# Shaping a minibinder for pyrrolidone-carboxylate peptidase

The target is pyrrolidone-carboxylate peptidase from Alphaproteobacteria.

Target sequence: MDRILITGFEPFLGHPVNPSALLAEALDGTVVAGARVSGVQLPVSYDGAGGAFAAAFDRVRPDAVLLFGLAFEDEAIRLERVALNLDDTTHPDNLGQIRRGRPIAGDGPVGYWSTLPLDTLLDRLTEAGFPARTSRDAGGYLCNHLFFRARHLIEGRGLAVPAGFVHVPPLEEQVADRPGRTGITLLRLVEAARLMLEVVVQESRTTAA

Starting binder sequence: DDDDDFDFDSEDTLEEFEEILKVLNPKMVEIALRKKKTSSKKSWKLMYKLLKSVKELKEEEEEKQKQ

This is the structural model for those sequences.
């Protein structure tokens, strides 16, 4: 495993910061467990996210993909198990579009499993002291949309590239004014991501054929 | 100074921002600059501090990789 693509999202709805974009930038151009990491920032738009992902995928030609996005309401790292073929939210994207009850791809299945080693990722994150859990609900917005589009692209090309979505909690600075809320430091977030990349590289080497 | 009001147009702020540009992806910095005009001082100060932190982490990681 030589190349890993990670993605984050641009800032959304008046927030100046998206920790997933900061994470992707921090790791872009680094080497983790012998693999080169390419980090990219994707648009928060239905018309742009899939195409931007496809362009990055084609340019990088990755051996694995980790998609990151912010879950502002959560305090744990969420390892998403499944992408559903459904856009279903009342929130506009950054171009003002709203999609409710709409399939993402008419030629696609109801959903795609993550192909990341989620049980190993969860165990390693927990052992390292990160609050983490798996999830069966990536939402009905751009995070699930991108997750589905990435898995659909990889499957449609007949590729065996592991891919999945990880929701990250907000940074401490983003919740400092909110009583009872806990955030993660940027340093700890980058450490968690490096750990996840190490696991993905290690798992590919033990199961490679 | 982390608790002082951040002067958007100060010469020191502009110089530090130029140093960030040498390290970070120009597109990320361009997006941040576009939001400067619509952001409160508090929001811009947060964004600036976090971009600076990303720069420092990226430089530290690159130094480790050279060992």
């Amino acid at each position: 495993m030589d190349r890993i693509l990670i993605t984050g999202f641009e800032p959304f709805l008046g927030h100046p910061v998206n920790p997933s974009a900061l994470l992707a930038e921090a790791l872009d151009g680094t080497v983790v467990a012998g693999a080169r990491v390419s980090g990219v920032q994707l648009p928060v738009s239905y018309d742009g996210a899939g195409g931007a992902f496809a362009a990055a995928f084609d340019r990088v030609r990755p051996d694995a993909v980790l998609l990151f996005g912010l879950a502002f309401e959560d305090e744990a790292i969420r390892l998403e198990r499944v992408a559903l073929n459904l856009d279903d939210t009342t929130h506009p994207d950054n171009l003002g579009q709203i999609r409710r009850g709409r399939p993402i791809a008419g030629d696609g299945p109801v959903g795609y499993w993550s192909t990341l080693p989620l049980d190993t990722l969860l165990d390693r994150l927990t052992e390292a002291g990160f609050p983490a859990r798996t999830s069966r609900d990536a939402g009905g917005y751009l995070c699930n949309h991108l997750f589905f589009r990435a898995r659909h692209l990889i499957e449609g090309r007949g590729l065996a590239v592991p891919a999945g979505f990880v929701h990250v909690p907000p940074l401490e600075e983003q919740v400092a004014d909110r009583p009872g809320r806990t955030g993660i430091t940027l340093l700890r977030l980058v450490e968690a991501a490096r750990l996840m990349l190490e696991v993905v590289v290690q798992e590919s080497r033990t199961t490679a054929a | 100074d982390d608790d002082d009001d951040f002067d958007f147009d100060s010469e020191d702020t502009l110089e530090e921002f130029e140093e960030i540009l040498k390290v970070l992806n120009p597109k990320m910095v361009e997006i941040a600059l576009r939001k400067k005009k619509t952001s409160s001082k508090k929001s811009w100060k947060l964004m600036y501090k976090l971009l600076k932190s990303v720069k420092e982490l990226k430089e530290e990681e690159e130094e480790k990789q050279k060992q």

All structures and outcomes here are computed predictions, not laboratory measurements.

## Along the binder's second and third helices

Q: In helix 2, the binder's K35 rests against the target's P11. If the binder carried K35R, would its predicted binding get stronger?

A: No, it would stay about the same, so the starting design remains the reference, the best design so far. Arginine also rests on P11. Both side chains have a long carbon stem, which is probably what the proline ring needs.

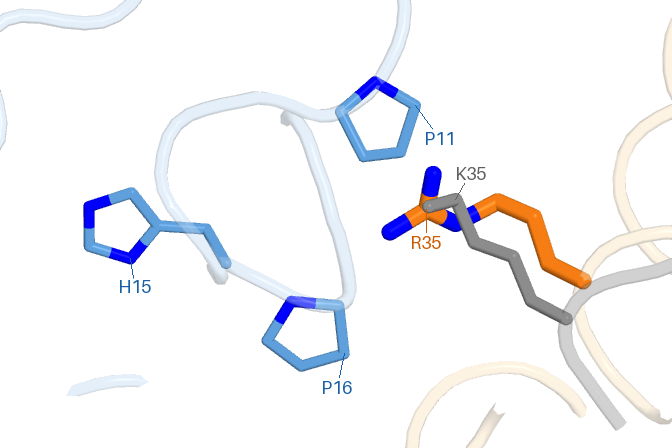
K35R near the target's P11, H15 and P16, with the old side chain in gray, the new one in orange and target residues in blue. The close-ups each come from a single predicted structure, whose polar contacts are dashed; the description keeps to bonds found in a majority of the models.

Q: In helix 3, L50 lies against the target's V17, L22 and L171, and L57 against its L186. If the reference acquires L50I+L57F, which way does predicted binding move?

A: Steeply downward, with no reliable placement on the target. Isoleucine branches near the backbone and phenylalanine is bulkier than leucine, so either could fit these nonpolar surfaces poorly.

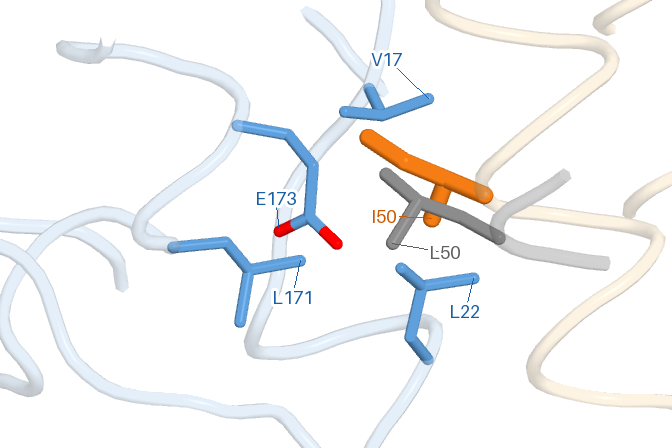
L50I with the target's V17, L22, L171 and E173.

Q: The binder's K27, in helix 2, has no lasting contact with the target. Suppose someone swaps in K27Y. Is that a predicted upgrade for binding?

A: Yes, an upgrade, and this candidate becomes the reference. Y27 hydrogen-bonds to the target's E10 and leans on its Q41. The binder's N25 also gains a hydrogen bond to the target's E25, while its M28 loses touch with the target's L22. Tyrosine probably suits this spot because it combines a broad ring with a hydroxyl that can donate to glutamate.

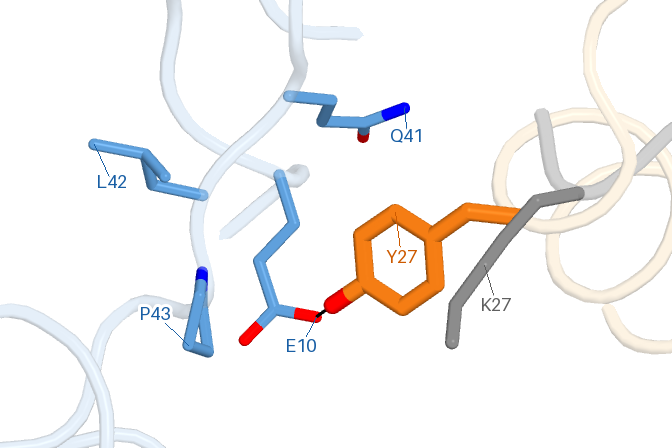
K27Y with the target's E10, Q41, L42 and P43.

## The loop and helix 2, with changes in helix 3

Q: The binder's loop residue N25 makes backbone and side-chain hydrogen bonds with the target's E25, and I31 in helix 2 touches the target's E10 and P11. Evaluate N25Y+I31L: is the predicted binder better, worse or equivalent?

A: Much worse, and the modelled complex is too uncertain to read. Tyrosine may be unable to reproduce asparagine's short-range hydrogen bonding, though I31L could also contribute.

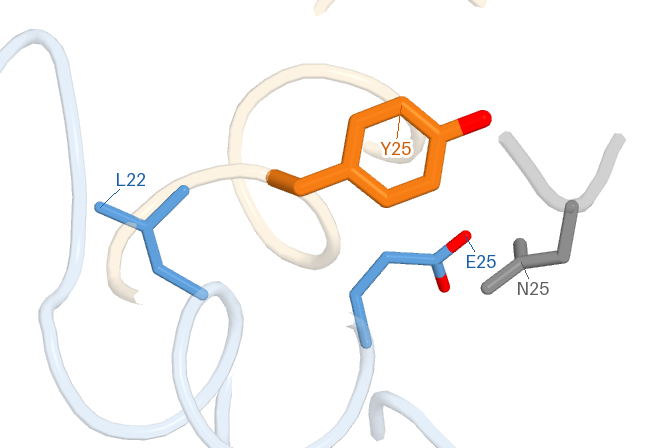
N25Y, overlaid on the earlier design's pose, with the target's L22 and E25.

Q: M28 in helix 2 sits against the target's A21 and E25, while S53 in helix 3 grazes its L186. Is it true that M28D+S53V would leave predicted binding unaffected?

A: No, it would drop sharply, leaving no dependable binding pose. Aspartate would replace a nonpolar contact with a negative charge beside the target's E25. That is a plausible cause, but its effect cannot be separated from the valine's.

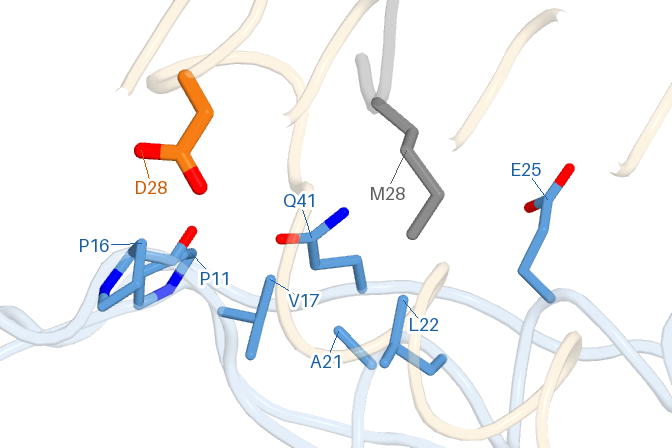
M28D, overlaid on the earlier design's pose, with target residues including A21, L22, E25 and Q41.

Q: If the same methionine, lying on the target's A21 and E25, were changed by M28F alone, would predicted binding get stronger?

A: No, it would weaken instead. The ring keeps those contacts and reaches the target's L22 and Q41. However, the binder loses the hydrogen bond from Y27 to the target's E10 and the salt bridge from K42 to the target's D177. A rigid ring may shift the binder where flexible methionine adapts, so touching more residues need not help.

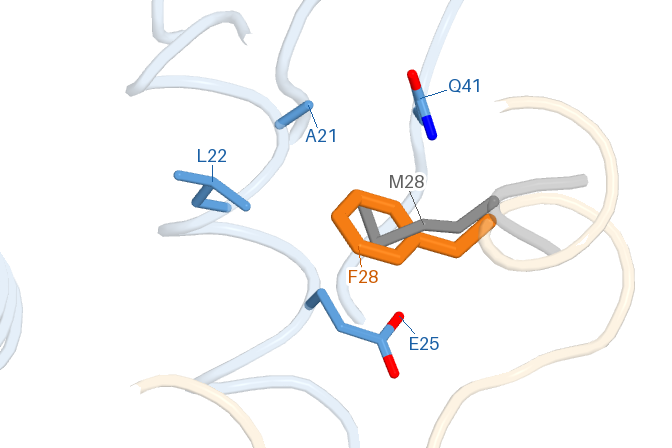
M28F with the target's A21, L22, E25 and Q41.

Q: The binder's L24, in the loop, touches the target's E25, and L51 in helix 3 just brushes its L22. Where does L24Q+L51A send predicted binding?

A: Far downward, without a trustworthy pose. Such modest contacts hardly explain so large a loss. One or both leucines may help hold the binder's own fold together.

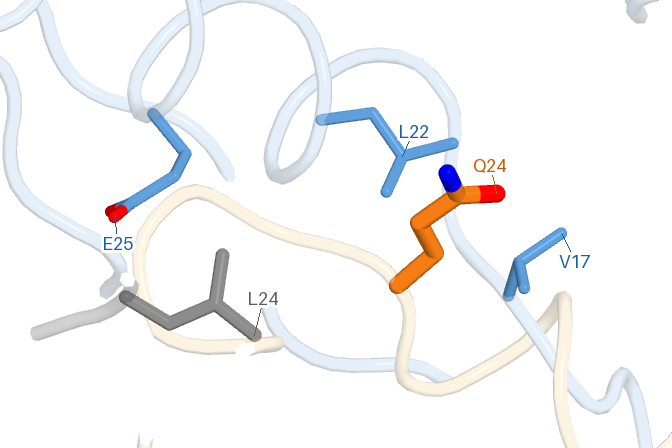
L24Q, overlaid on the earlier design's pose, with the target's V17, L22 and E25.

Q: The binder's I31 meets the target's E10 and P11, and L50 covers its V17, L22 and L171. Would swapping in I31M+L50K be an upgrade for predicted binding?

A: No, a severe downgrade, with no convincing docked arrangement. Burying lysine's charge among nonpolar side chains is usually costly, making L50K the likelier cause, although I31M is not tested alone.

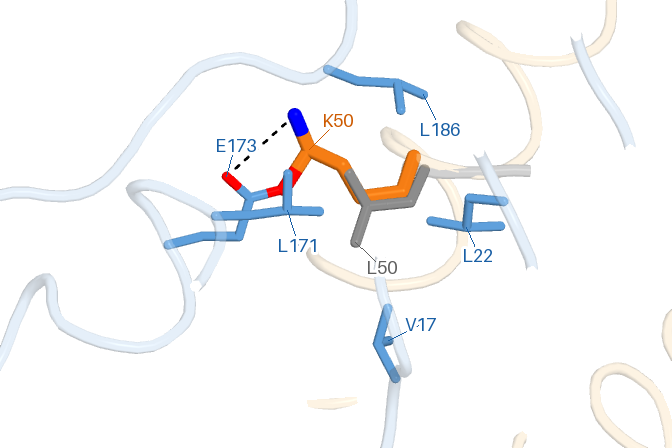
L50K with the target's V17, L22, L171, E173 and L186.

Q: The binder's Y27 hydrogen-bonds to the target's E10 and leans on its Q41. Evaluate Y27H: is predicted binding better, worse or equivalent?

A: Worse. Histidine still touches the target's Q41 but loses the bond to E10. At the target's E25, the binder's K58 gains a contact while N25 loses a hydrogen bond. The shorter ring probably cannot reach as far as tyrosine's hydroxyl.

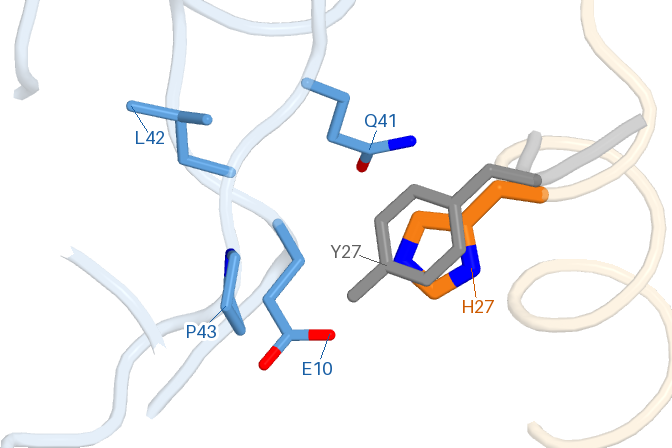
Y27H with the target's E10, Q41, L42 and P43.

## The end of helix 3 and the contacts around the target's E25

Q: Near the end of helix 3, the binder's Q65 only skims the target's V31. Is it true that Q65N would leave predicted binding unaffected?

A: No, it would drop. Asparagine actually sits more fully against V31, so the contacts do not account for the result. Its poorer tendency to form helices is one possibility.

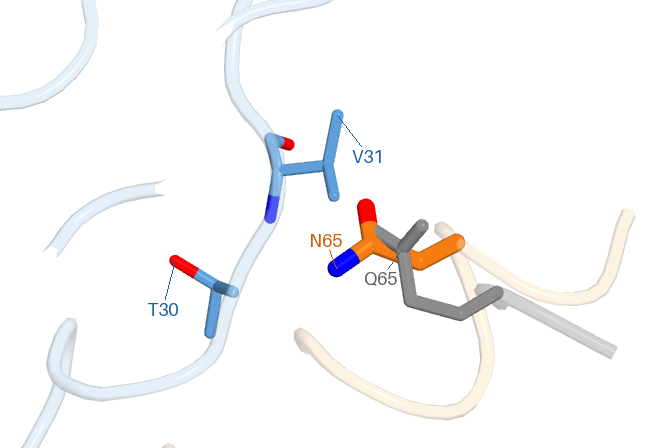
Q65N with the target's T30 and V31.

Q: The binder's N25 is hydrogen-bonded to the target's E25. With N25V alone, would predicted binding get stronger?

A: No, it would weaken greatly, and the binder's position becomes uncertain. Valine has no side-chain hydrogen bond to offer, and its branching may distort the loop. This fits the earlier loss with N25Y+I31L and isolates position 25 as sensitive.

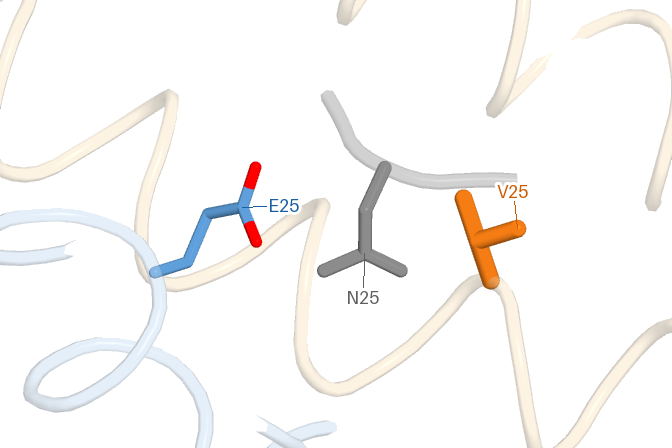
N25V, overlaid on the earlier design's pose, with the target's E25.

Q: In helix 3, K42 forms a salt bridge with the target's D177. K58 hydrogen-bonds to the backbone of the target's E25 and D28 and touches its A26. If the reference acquires K42H+K58Y, which way does predicted binding move?

A: Strongly downward, with no reliable complex. Histidine is shorter and mostly uncharged, while tyrosine lacks lysine's flexible reach to backbone oxygens. Either change, or both, could be responsible.

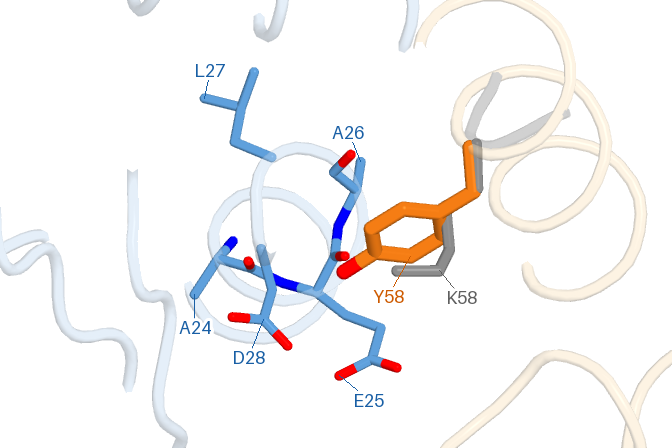
K58Y, overlaid on the earlier design's pose, with the target's A24, E25, A26, L27 and D28.

Q: The binder's I31 lies on the target's E10 and P11, and Q65 grazes its V31. Suppose someone swaps in I31T+Q65M. Is that a predicted upgrade?

A: No, more of a wash, and the reference stands. T31 keeps the target's P11, gives up E10 and hydrogen-bonds to Q41. M65 settles on the target's V31, and Y27 gains contact with its L42. Threonine retains isoleucine's branched shape, which may be enough here, though opposing effects of the changes could cancel.

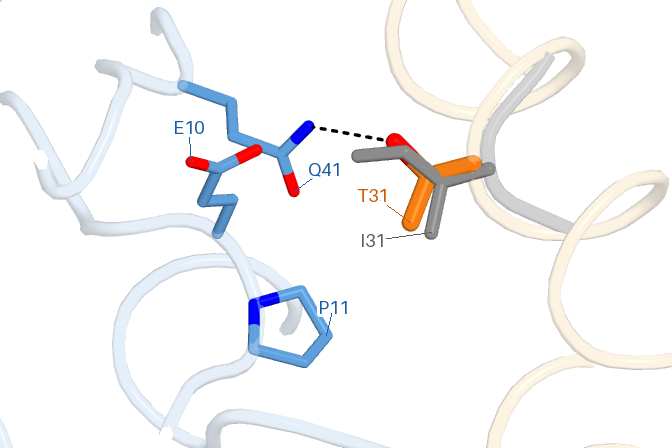
I31T with the target's E10, P11 and Q41.

## Helix 3 near the target's P16 and E173

Q: The binder's S43, early in helix 3, sits against the target's P16, while Q65 skims its V31. Evaluate S43Y+Q65M: is the predicted binder better, worse or equivalent?

A: Far worse, with no credible pose. Since Q65M is tolerated alongside I31T, suspicion falls on S43Y. A large ring may not fit where serine approaches the proline.

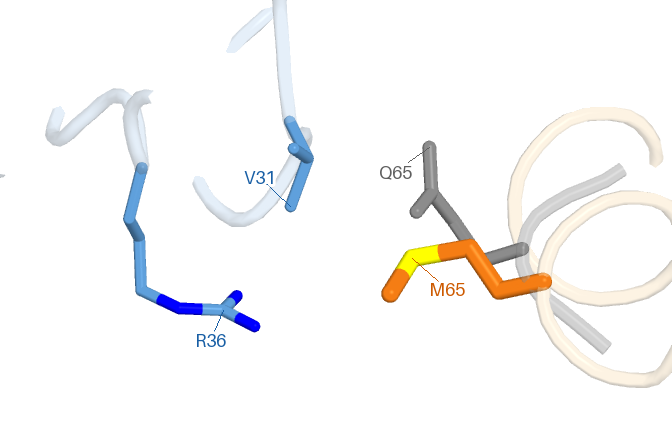
Q65M with the target's V31 and R36.

Q: The binder's S53 makes only glancing contact with the target's L186. Is it true that S53Q would leave predicted binding unaffected?

A: No, it would rise, and the new reference carries S53Q along with K27Y. Glutamine lightly touches the target's E173 and L186, which is little to explain a gain. Its longer reach or greater preference for helices may help.

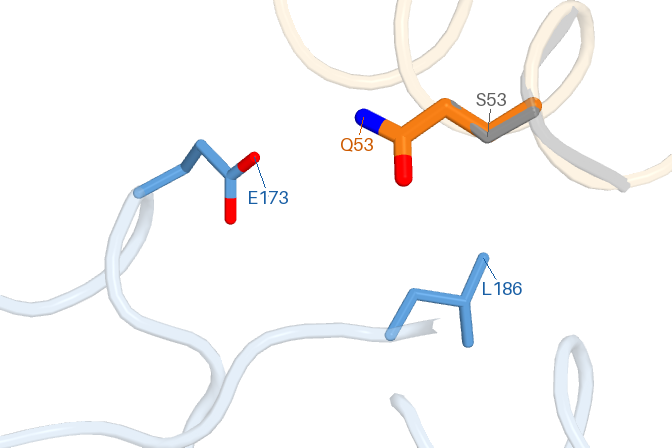
S53Q with the target's E173 and L186.

Q: E19 in the binder's helix 1 has no persistent target contact, and L46 in helix 3 rests on the target's V17 and E173. If the binder carried E19R+L46I, would predicted binding get stronger?

A: Yes, it would, and both changes join the reference. I46 now lies against the target's P16, and the binder's L50 picks up the target's E173. R19 still makes no stable contact. Better packing may be responsible, or reduced negative charge facing an acidic target site, but neither change is tested separately.

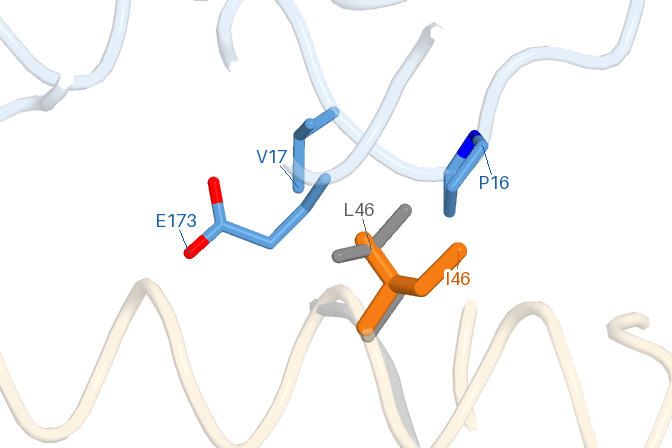
L46I with the target's P16, V17 and E173.

Q: The binder's S43 abuts the target's P16, and L51 brushes its L22. With S43R+L51K, which direction does predicted binding take?

A: Sharply downward, leaving the pose unresolved. Arginine may crowd the proline, as proposed for tyrosine, and lysine may disrupt the packing leucine provides. Both positions appear in earlier losing pairs, so the cause remains open.

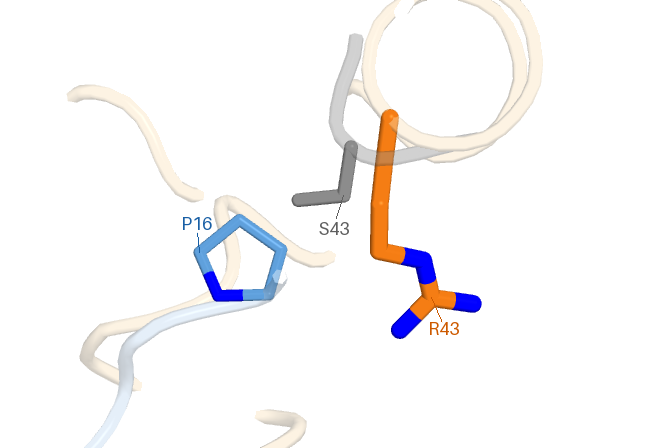
S43R with the target's P16.

## The interface as a whole

The best design carries E19R+K27Y+L46I+S53Q. Its predicted binding is far better than the starting design's, and its interface is modelled with confidence.

Final binder sequence: DDDDDFDFDSEDTLEEFERILKVLNPYMVEIALRKKKTSSKKSWKIMYKLLKQVKELKEEEEEKQKQ

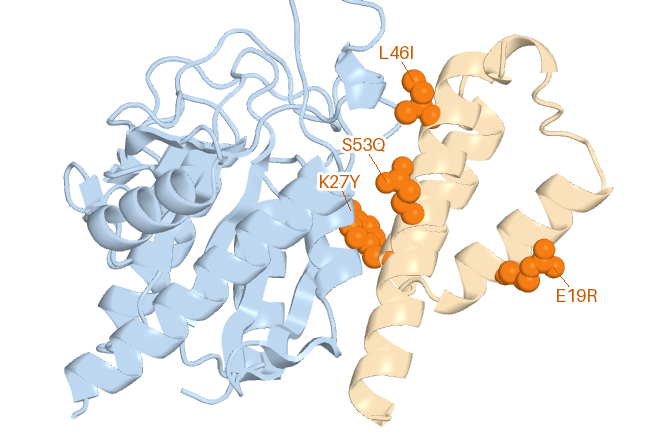
The whole final complex, with the target in pale blue, the binder in pale orange and side chains that differ from the start as orange spheres.

The predictions favor a nonpolar face on helix 3. The binder's I46, M47, L50, V54 and L57 together cover the target's P16, V17, L22, A26, L171 and L186. Leucine looks safest at 50, and glutamine is preferred to serine at 53. Isoleucine at 46 and arginine at 19 are supported only as a pair.

Around that face, the predictions favor partners for the target's acidic residues. The binder's Y27 and R34 engage the target's E10, its N25 and K58 engage E25, and its K42 pairs with D177. Tyrosine at 27 and asparagine at 25 have the most direct support. Flexible methionine is preferred to phenylalanine at 28, while 35 accepts lysine or arginine.

The predictions argue against valine at 25, histidine at 27 and asparagine at 65. With less certainty, because the evidence comes from paired changes, they also discourage bulk at 43, negative charge at 28, lysine at 50, and replacing the leucines at 24 and 51 or the lysines at 42 and 58.